Sequence variants of a minibinder against a DUF5655 domain-containing protein

The starting design is a 75-residue minibinder that sets its first helix and second strand against a DUF5655 domain-containing protein from Cyanophyceae. The target sequence may represent a single domain of that protein.

Target: MSRKVIQAYLDEIEQLLVNCSNTYIEEYSAVILTTERANLRIRIRFALRYLLAVSEAFVIVDNQITYIDYRYHFQDEQNNLIFRYDSTPHFPNLPSFPHHKHLFDNVIACEKPYIADVLQEVMEFLEYK

Starting design: GAILRFSQTFDTAAQAFAKLKIEKKKIAELAKKVKDLEILTIKRTDGNGKVHLNITVIIGTGNPAEDEEYRRRRQ

A model of the two together, with the target as the first chain:
């Protein structure tokens, strides 16, 4: 049962990656550690060599995904940060703690996005750029 | 445990993911009693333009007979 939830999530992510245009997938790694536990790592290059690096560690609780941690990191060709979402507990005063978003020069409160939302943010950035 | 490995090179990521989908169905049919690890990697290098699909399935049962059974099914 929990394995089906993990498999369905990974199938959804894989389909999302197949549907991305103008991308080059450097890495996709999904490791199912137990029937209720998995890690996911993705590295996607976009046409201008921008990089989106995704990592997730999650468990299945009550047939739902519960994230242990995540990191969605977007950078330019020179490895300069554009934005990053993560849950590392460095900012206890934020109302979204432990969740936060890094911009190039500050950190703001932000709830955890879905990978699809992050991909849309990247595509919008590249379109506007 | 058993270790099942698949490696193949493709021209596009879409082709690699299509093959991954097929292999995942085969693995699911084999892995009913096990606490398995699936390591699914798609890697492409700028210099070659190729997409490498590497699938490693680690089936840890602690039972050598079951590990041999899964190995036979893979062949």
């Amino acid at each position: 049962m929990s394995r089906k939830v993990i498999q369905a999530y990974l199938d959804e992510i894989e389909q999302l990656l197949v549907n991305c245009s103008n991308t080059y997938i450097e890495e996709y790694s999904a490791v199912i550690l137990t029937t209720e536990r998995a890690n996911l790592r993705i590295r996607i290059r976009f046409a201008l060599r921008y990089l989106l690096a995704v990592s997730e560690a999650f468990v299945i609780v009550d047939n739902q995904i519960t994230y242990i941690d995540y990191r969605y990191h977007f950078q330019d060709e020179q490895n300069n940060l554009i934005f990053r979402y993560d849950s590392t507990p460095h900012f206890p005063n934020l109302p979204s703690f432990p969740h936060h978003k890094h911009l190039f020069d500050n950190v703001i409160a932000c709830e955890k996005p879905y990978i699809a939302d992050v991909l849309q943010e990247v595509m919008e950035f590249l379109e506007y750029k | 445990g058993a270790i099942l490995r698949f490696s193949q090179t493709f021209d596009t990521a879409a082709q690699a993911f299509a093959k991954l989908k097929i292999e995942k169905k085969k693995i699911a049919e084999l892995a009913k009693k096990v606490k398995d690890l699936e390591i699914l990697t798609i890697k492409r290098t700028d210099g070659n333009g190729k997409v490498h699909l590497n699938i490693t399935v680690i089936i840890g049962t602690g039972n050598p007979a079951e590990d041999e059974e899964y190995r036979r099914r893979r062949q």

Every structure and outcome described here is computed, and none is measured in an experiment.

The binder's strand pairs with a target strand, with binder E38, L40 and I42 making backbone hydrogen bonds to target I32, A30 and Y28, respectively. Alongside, binder L37, I39 and R44 rest against target L33, V31 and Y24. On the binder's helix, F17 lies among target E14, L17, V18, I25 and Y28, where helix meets strand, and K24 forms salt bridges with target D11 and E14. Each variant is built on and compared with the running best, initially the starting design.

1. The L20I+R44E variant is predicted to leave the binder less able to bind the target. Beforehand, helix residue L20 only grazes target E14 and Y28, while strand residue R44 leans on target Y24. The variant cannot be placed reliably. A glutamate near target E26 and E27 might be repelled, but its effect cannot be separated from that of L20I.

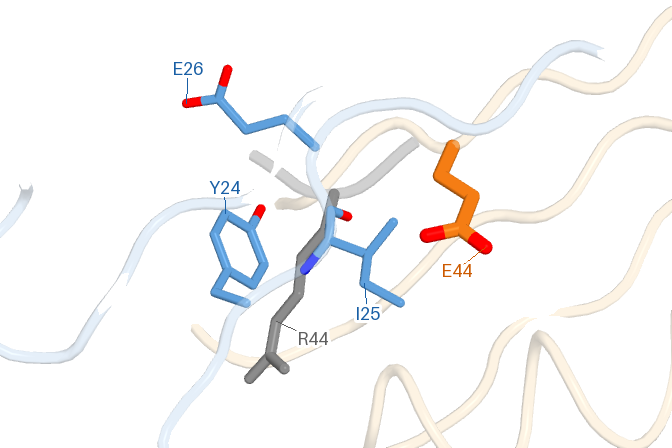
R44E overlaid on the earlier pose, with the old side chain in gray, the new one in orange, and target Y24, I25 and E26 in blue. The close-ups each come from a single predicted structure, whose polar contacts are dashed; the discussion ignores those that don't recur across predictions.

2. Variant K24Y is classed as lowering predicted affinity. The lysine bridges D11 and E14 on the target helix, whereas the tyrosine variant has no dependable pose. Losing a positive charge opposite these carboxylates is the likely cause.

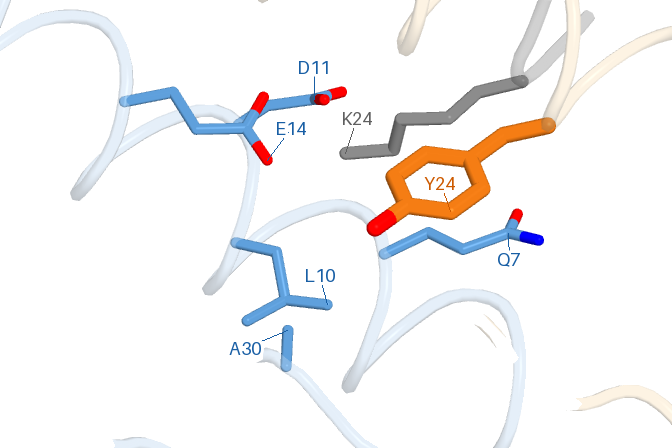
K24Y beside target Q7, L10, D11 and E14.

3. For L37K+T45F, the computed verdict is destabilizing for binding. Toward opposite ends of the binder strand, L37 meets target L33 and T45 brushes target Y24. The new arrangement is uncertain, so either the charge at a hydrophobic contact or the added bulk could be responsible.

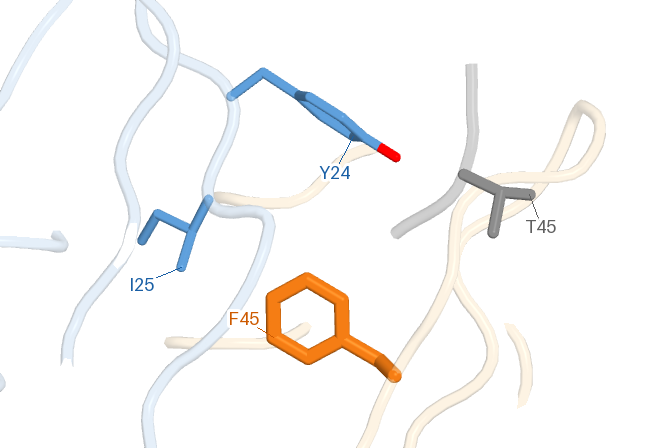
T45F overlaid on the earlier pose, near target Y24 and I25.

4. If the binder undergoes F17I+L37W, its complex with the target is expected to form less readily. The mutations remove the ring nestled by target L17, V18 and Y28 and enlarge the side chain against target L33. No trustworthy pose emerges. Isoleucine may fill the ring's space poorly, although the tryptophan could also interfere.

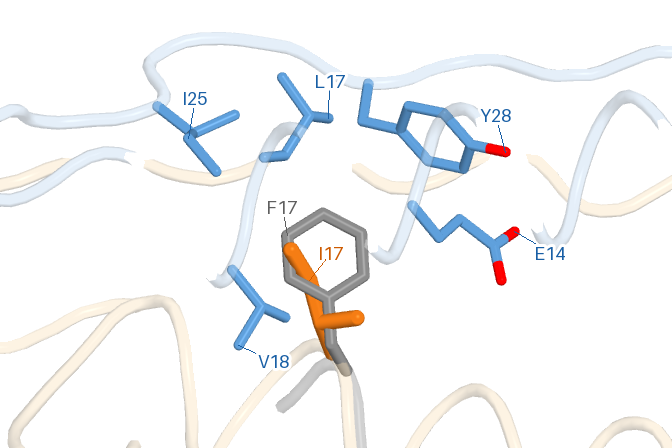
F17I among target E14, L17, V18, I25 and Y28.

5. The L20N variant is modelled as less able to bind. The leucine has only marginal contact with target E14 and Y28, and the variant's placement is unresolved, so the contacts explain little. Asparagine is more polar and a poorer helix former, and may unsettle the binder helix carrying F17 and K24.

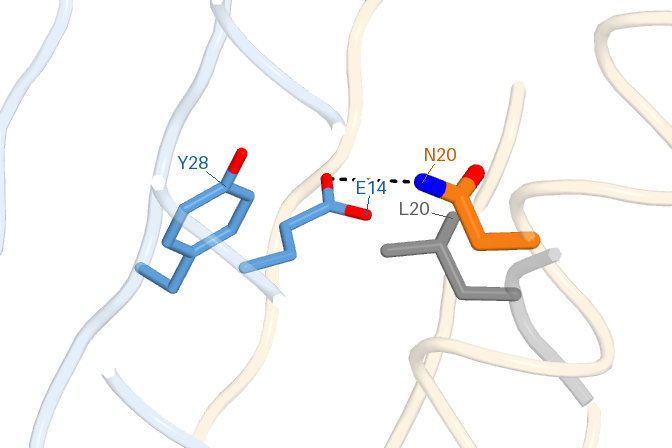
L20N beside target E14 and Y28.

6. Variant F17M+D36L is predicted to be affinity-lowering. A flexible chain replaces the rigid ring beside target L17 and V18, and leucine replaces a strand aspartate that scarcely reaches target R3, I32 and L33. The new contacts cannot be read with confidence, and neither mutation can be singled out.

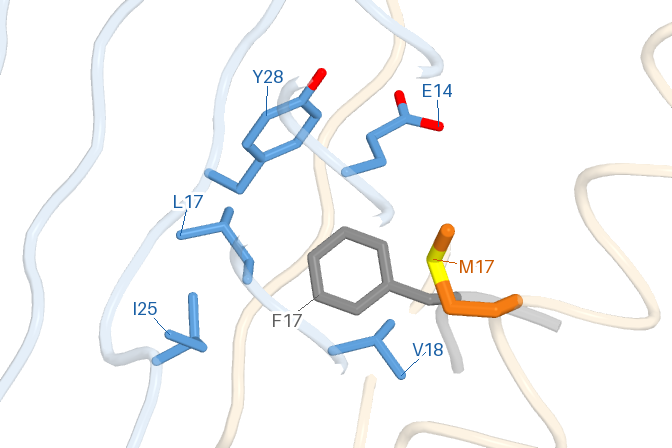
F17M among target E14, L17, V18, I25 and Y28.

7. For D36Y+L40F, the computed verdict is roughly neutral for binding. Binder Y36 turns a marginal contact into a hydrogen bond with the backbone of target L33. Binder position 40 exchanges its backbone bond to target A30 for packing against V31, while F17 loses target I25. Gains and losses appear to offset, and the starting design remains the running best.

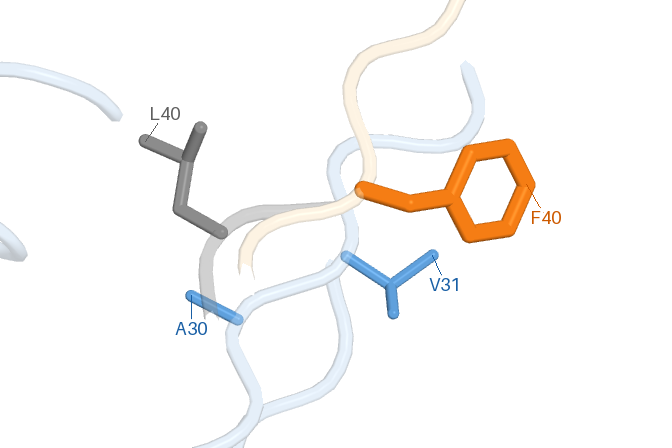
L40F near target A30 and V31, with the old binder overlaid on the new pose.

8. With F17Y+L20K, the complex is expected to form less readily. Both mutations make the binder helix more polar, adding a hydroxyl to the ring beside target L17 and V18 and a charge where leucine skims target E14 and Y28. No reliable pose results. This face may need to stay hydrophobic, though the individual contributions are unknown.

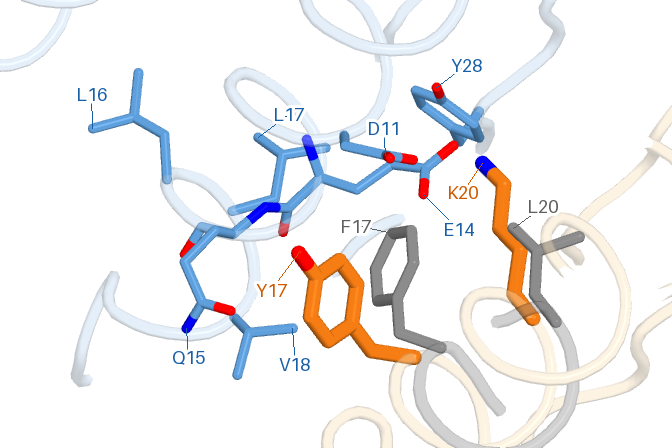
F17Y+L20K overlaid on the earlier pose, near target E14, L17, V18 and Y28.

9. The L20N+I42N variant is predicted to leave the binder less able to engage the target. In the running best, I42 pairs through its backbone with target Y28. Asparagine could in principle keep that bond, but the pose is too uncertain to tell. L20N is already unfavorable alone, so little can be inferred about I42N.

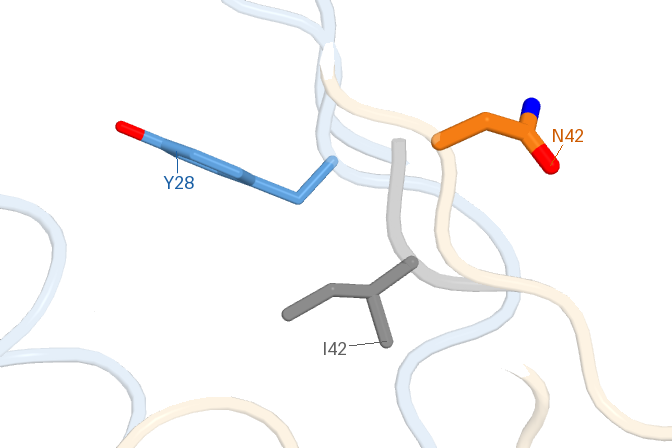
I42N overlaid on the earlier pose, beside target Y28.

10. Variant F17V+L40F is classed as reducing computed affinity. Before mutation, F17 spans the target's helix and strand and L40 bonds to the backbone of target A30; afterwards, no placement is secure. L40F is tolerated in variant 7, which casts suspicion on the small valine, although D36Y complicates that comparison.

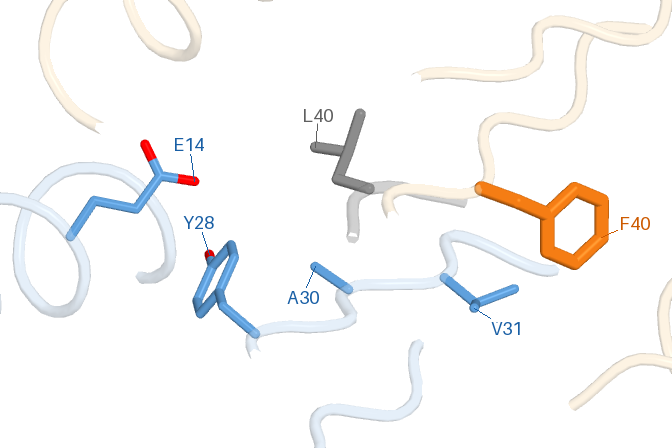
L40F overlaid on the earlier pose, near target Y28, A30 and V31.

11. For L40I+R71I, the computed verdict is stabilizing for binding, and the variant becomes the running best. Binder I40 lies against target V31 instead of bonding to A30, and F17 loses target I25. Target A30 and Y28 now pair with binder T41 and K43, suggesting that the strand has slid by one residue. Isoleucine's β-branched side chain suits a strand and may favor this arrangement. Position 71, on the binder's second helix, has no persistent target contact before or after, but an indirect contribution cannot be excluded.

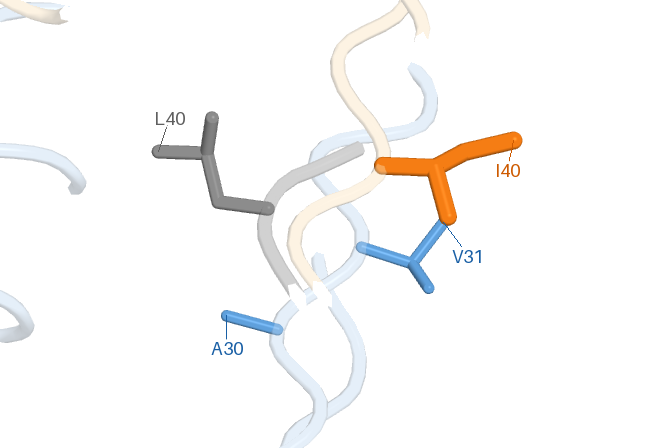
L40I near target A30 and V31, with the old binder overlaid on the new pose.

12. The T41V variant is predicted to leave the binder about as able to bind as before. Valine keeps the backbone bond to target A30 and, with a methyl in place of threonine's hydroxyl, adds packing against target Y28. The extra contact brings no clear benefit, and the running best is unchanged.

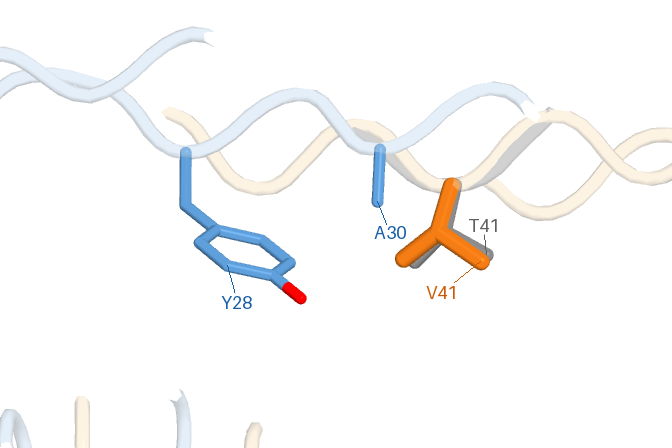
T41V beside target Y28 and A30.

13. Variant R44K is modelled as affinity-lowering. On the binder strand, the arginine now only brushes target E26, whereas the lysine settles against target E27. Since the charge is conserved and packing is gained, the contacts do not account for the decline.

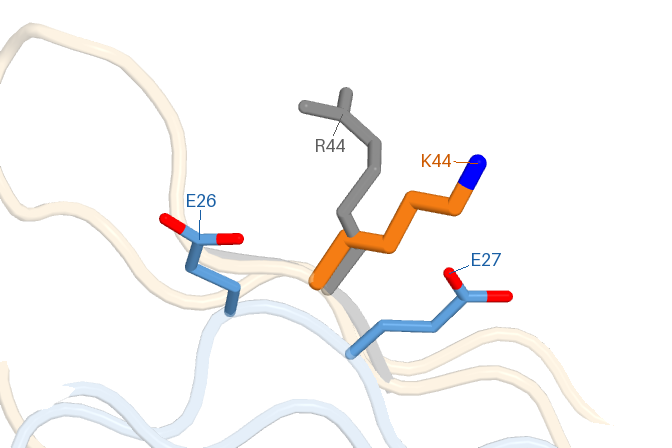
R44K beside target E26 and E27.

14. If the binder undergoes F17V+I40L, the complex is expected to form far less readily. The ring against target E14, L17 and V18 is removed, and the isoleucine against target V31 reverts to leucine. The variant has no well-defined pose, perhaps because the helix and strand contacts are weakened together.

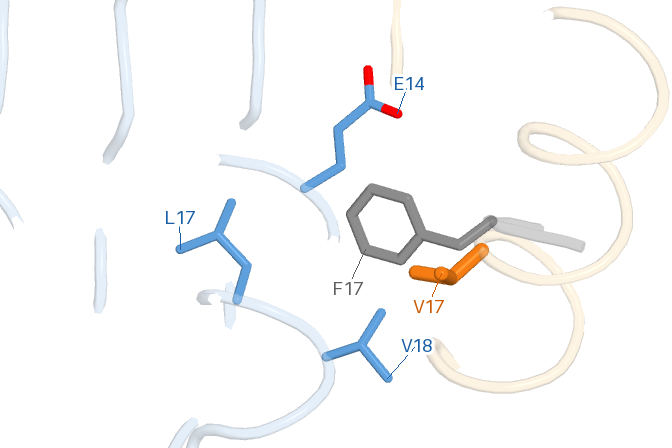
F17V overlaid on the earlier pose, near target E14, L17 and V18.

15. For K24H+T41V, the computed verdict is strongly destabilizing for binding. Neither the salt bridges from K24 to target D11 and E14 nor the backbone bond from T41 to target A30 can be traced in the uncertain pose. T41V alone is about neutral, which implicates histidine, probably too short and too seldom charged for this acidic site.

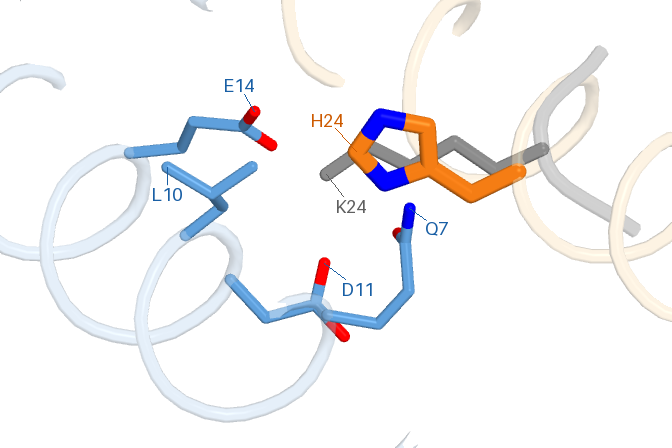
K24H beside target Q7, L10, D11 and E14.

16. With L20M+K24I, the complex is predicted to form far less readily. Methionine replaces a leucine at the fringe of target E14, and isoleucine cannot reproduce the lysine's salt bridges. The binder cannot be positioned with confidence. The result fits a need for positive charge at binder position 24, though L20M may contribute.

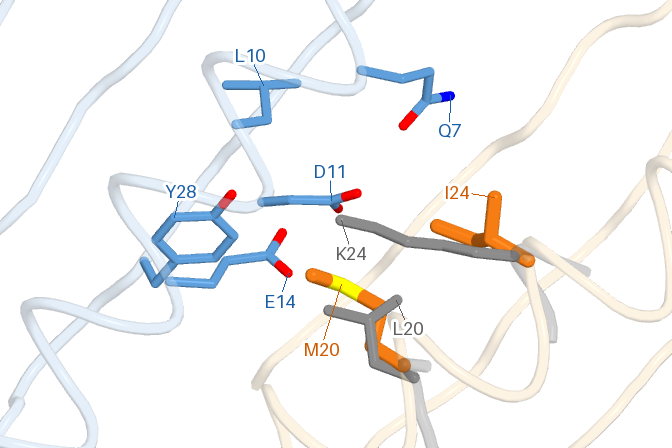
L20M+K24I overlaid on the earlier pose, near target Q7, L10, D11, E14 and Y28.

17. The K24R+T41V variant is predicted to leave the binder better able to bind, and both mutations enter the running best. R24 keeps the salt bridge to target E14, gives up that to D11, and lies along Q7 and L10. V41 retains the backbone bond to target A30, while binder F17 regains target I25 and L20 closes on target E14. Comparison with T41V alone points to the arginine, which plausibly preserves the charge while offering more reach and packing surface.

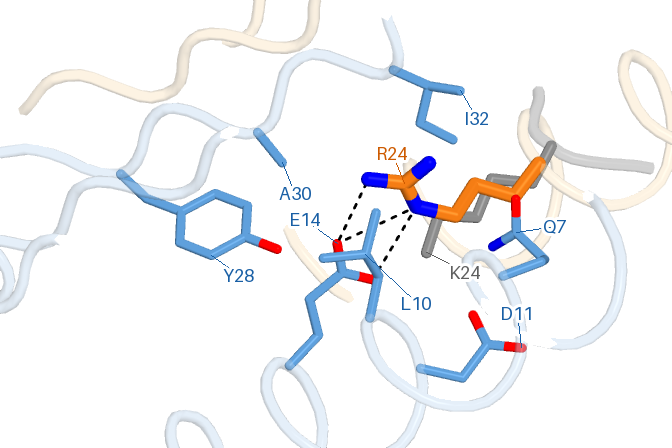
K24R beside target Q7, L10, D11 and E14.

18. Variant K43I is classed as strongly enhancing predicted affinity and becomes the running best. Lysine and isoleucine both pair with the backbone of target Y28 and rest against that residue, and binder F17 again loses target I25, so the contacts alone do not explain the gain. A β-branched hydrophobic side chain may steady the strand and cover the tyrosine better than a flexible, charged one.

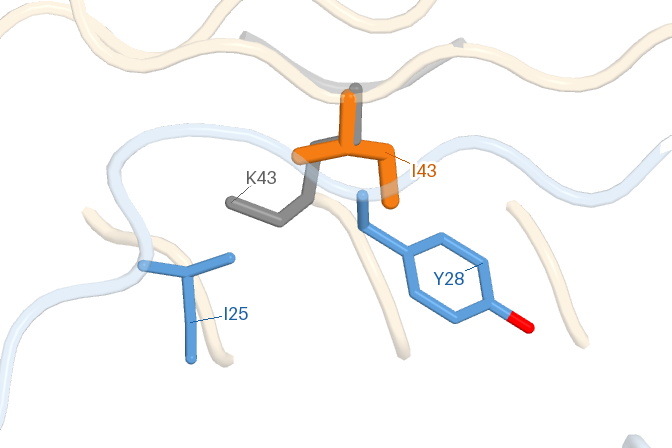
K43I beside target I25 and Y28.

The best design overall carries K24R+L40I+T41V+K43I+R71I. It ranks far above the starting design in predicted binding, and its interface is modelled with confidence.

Final design: GAILRFSQTFDTAAQAFAKLKIERKKIAELAKKVKDLEIIVIIRTDGNGKVHLNITVIIGTGNPAEDEEYIRRRQ

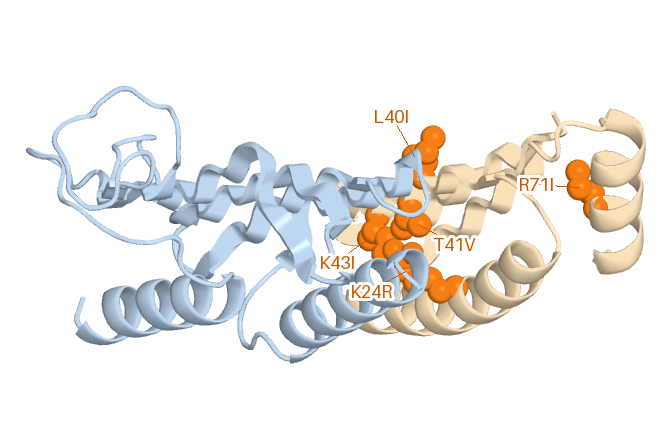
The whole final complex, with the target in pale blue, the binder in pale orange, and side chains that differ from the start as orange spheres.

The predictions favor a binder that pairs a strand with the target's strand while laying a helix against its helix. Binder I39, V41, I43 and T45 make backbone hydrogen bonds to target I32, A30, Y28 and E26, respectively. Hydrophobic, β-branched side chains suit the middle of this strand, with I40 against target V31 and both V41 and I43 against target Y28. The evidence is clearest for isoleucine at 43, whereas threonine serves about as well as valine at 41. At the ends, binder E38 meets target L33, and T45 rests on target Y24 and bonds to the backbone of I25.

On the binder helix, the predictions favor phenylalanine at 17 against target E14, L17, V18 and Y28, leucine at 20 beside target E14, and a long, positive side chain at 24, preferably arginine, bridging to that same glutamate. Binder A31 adds contact with target R3. The changes to avoid are loss of charge at 24, asparagine at 20 and replacement of R44, even by lysine. Replacing F17 also appears unfavorable, although every such variant carries a second mutation.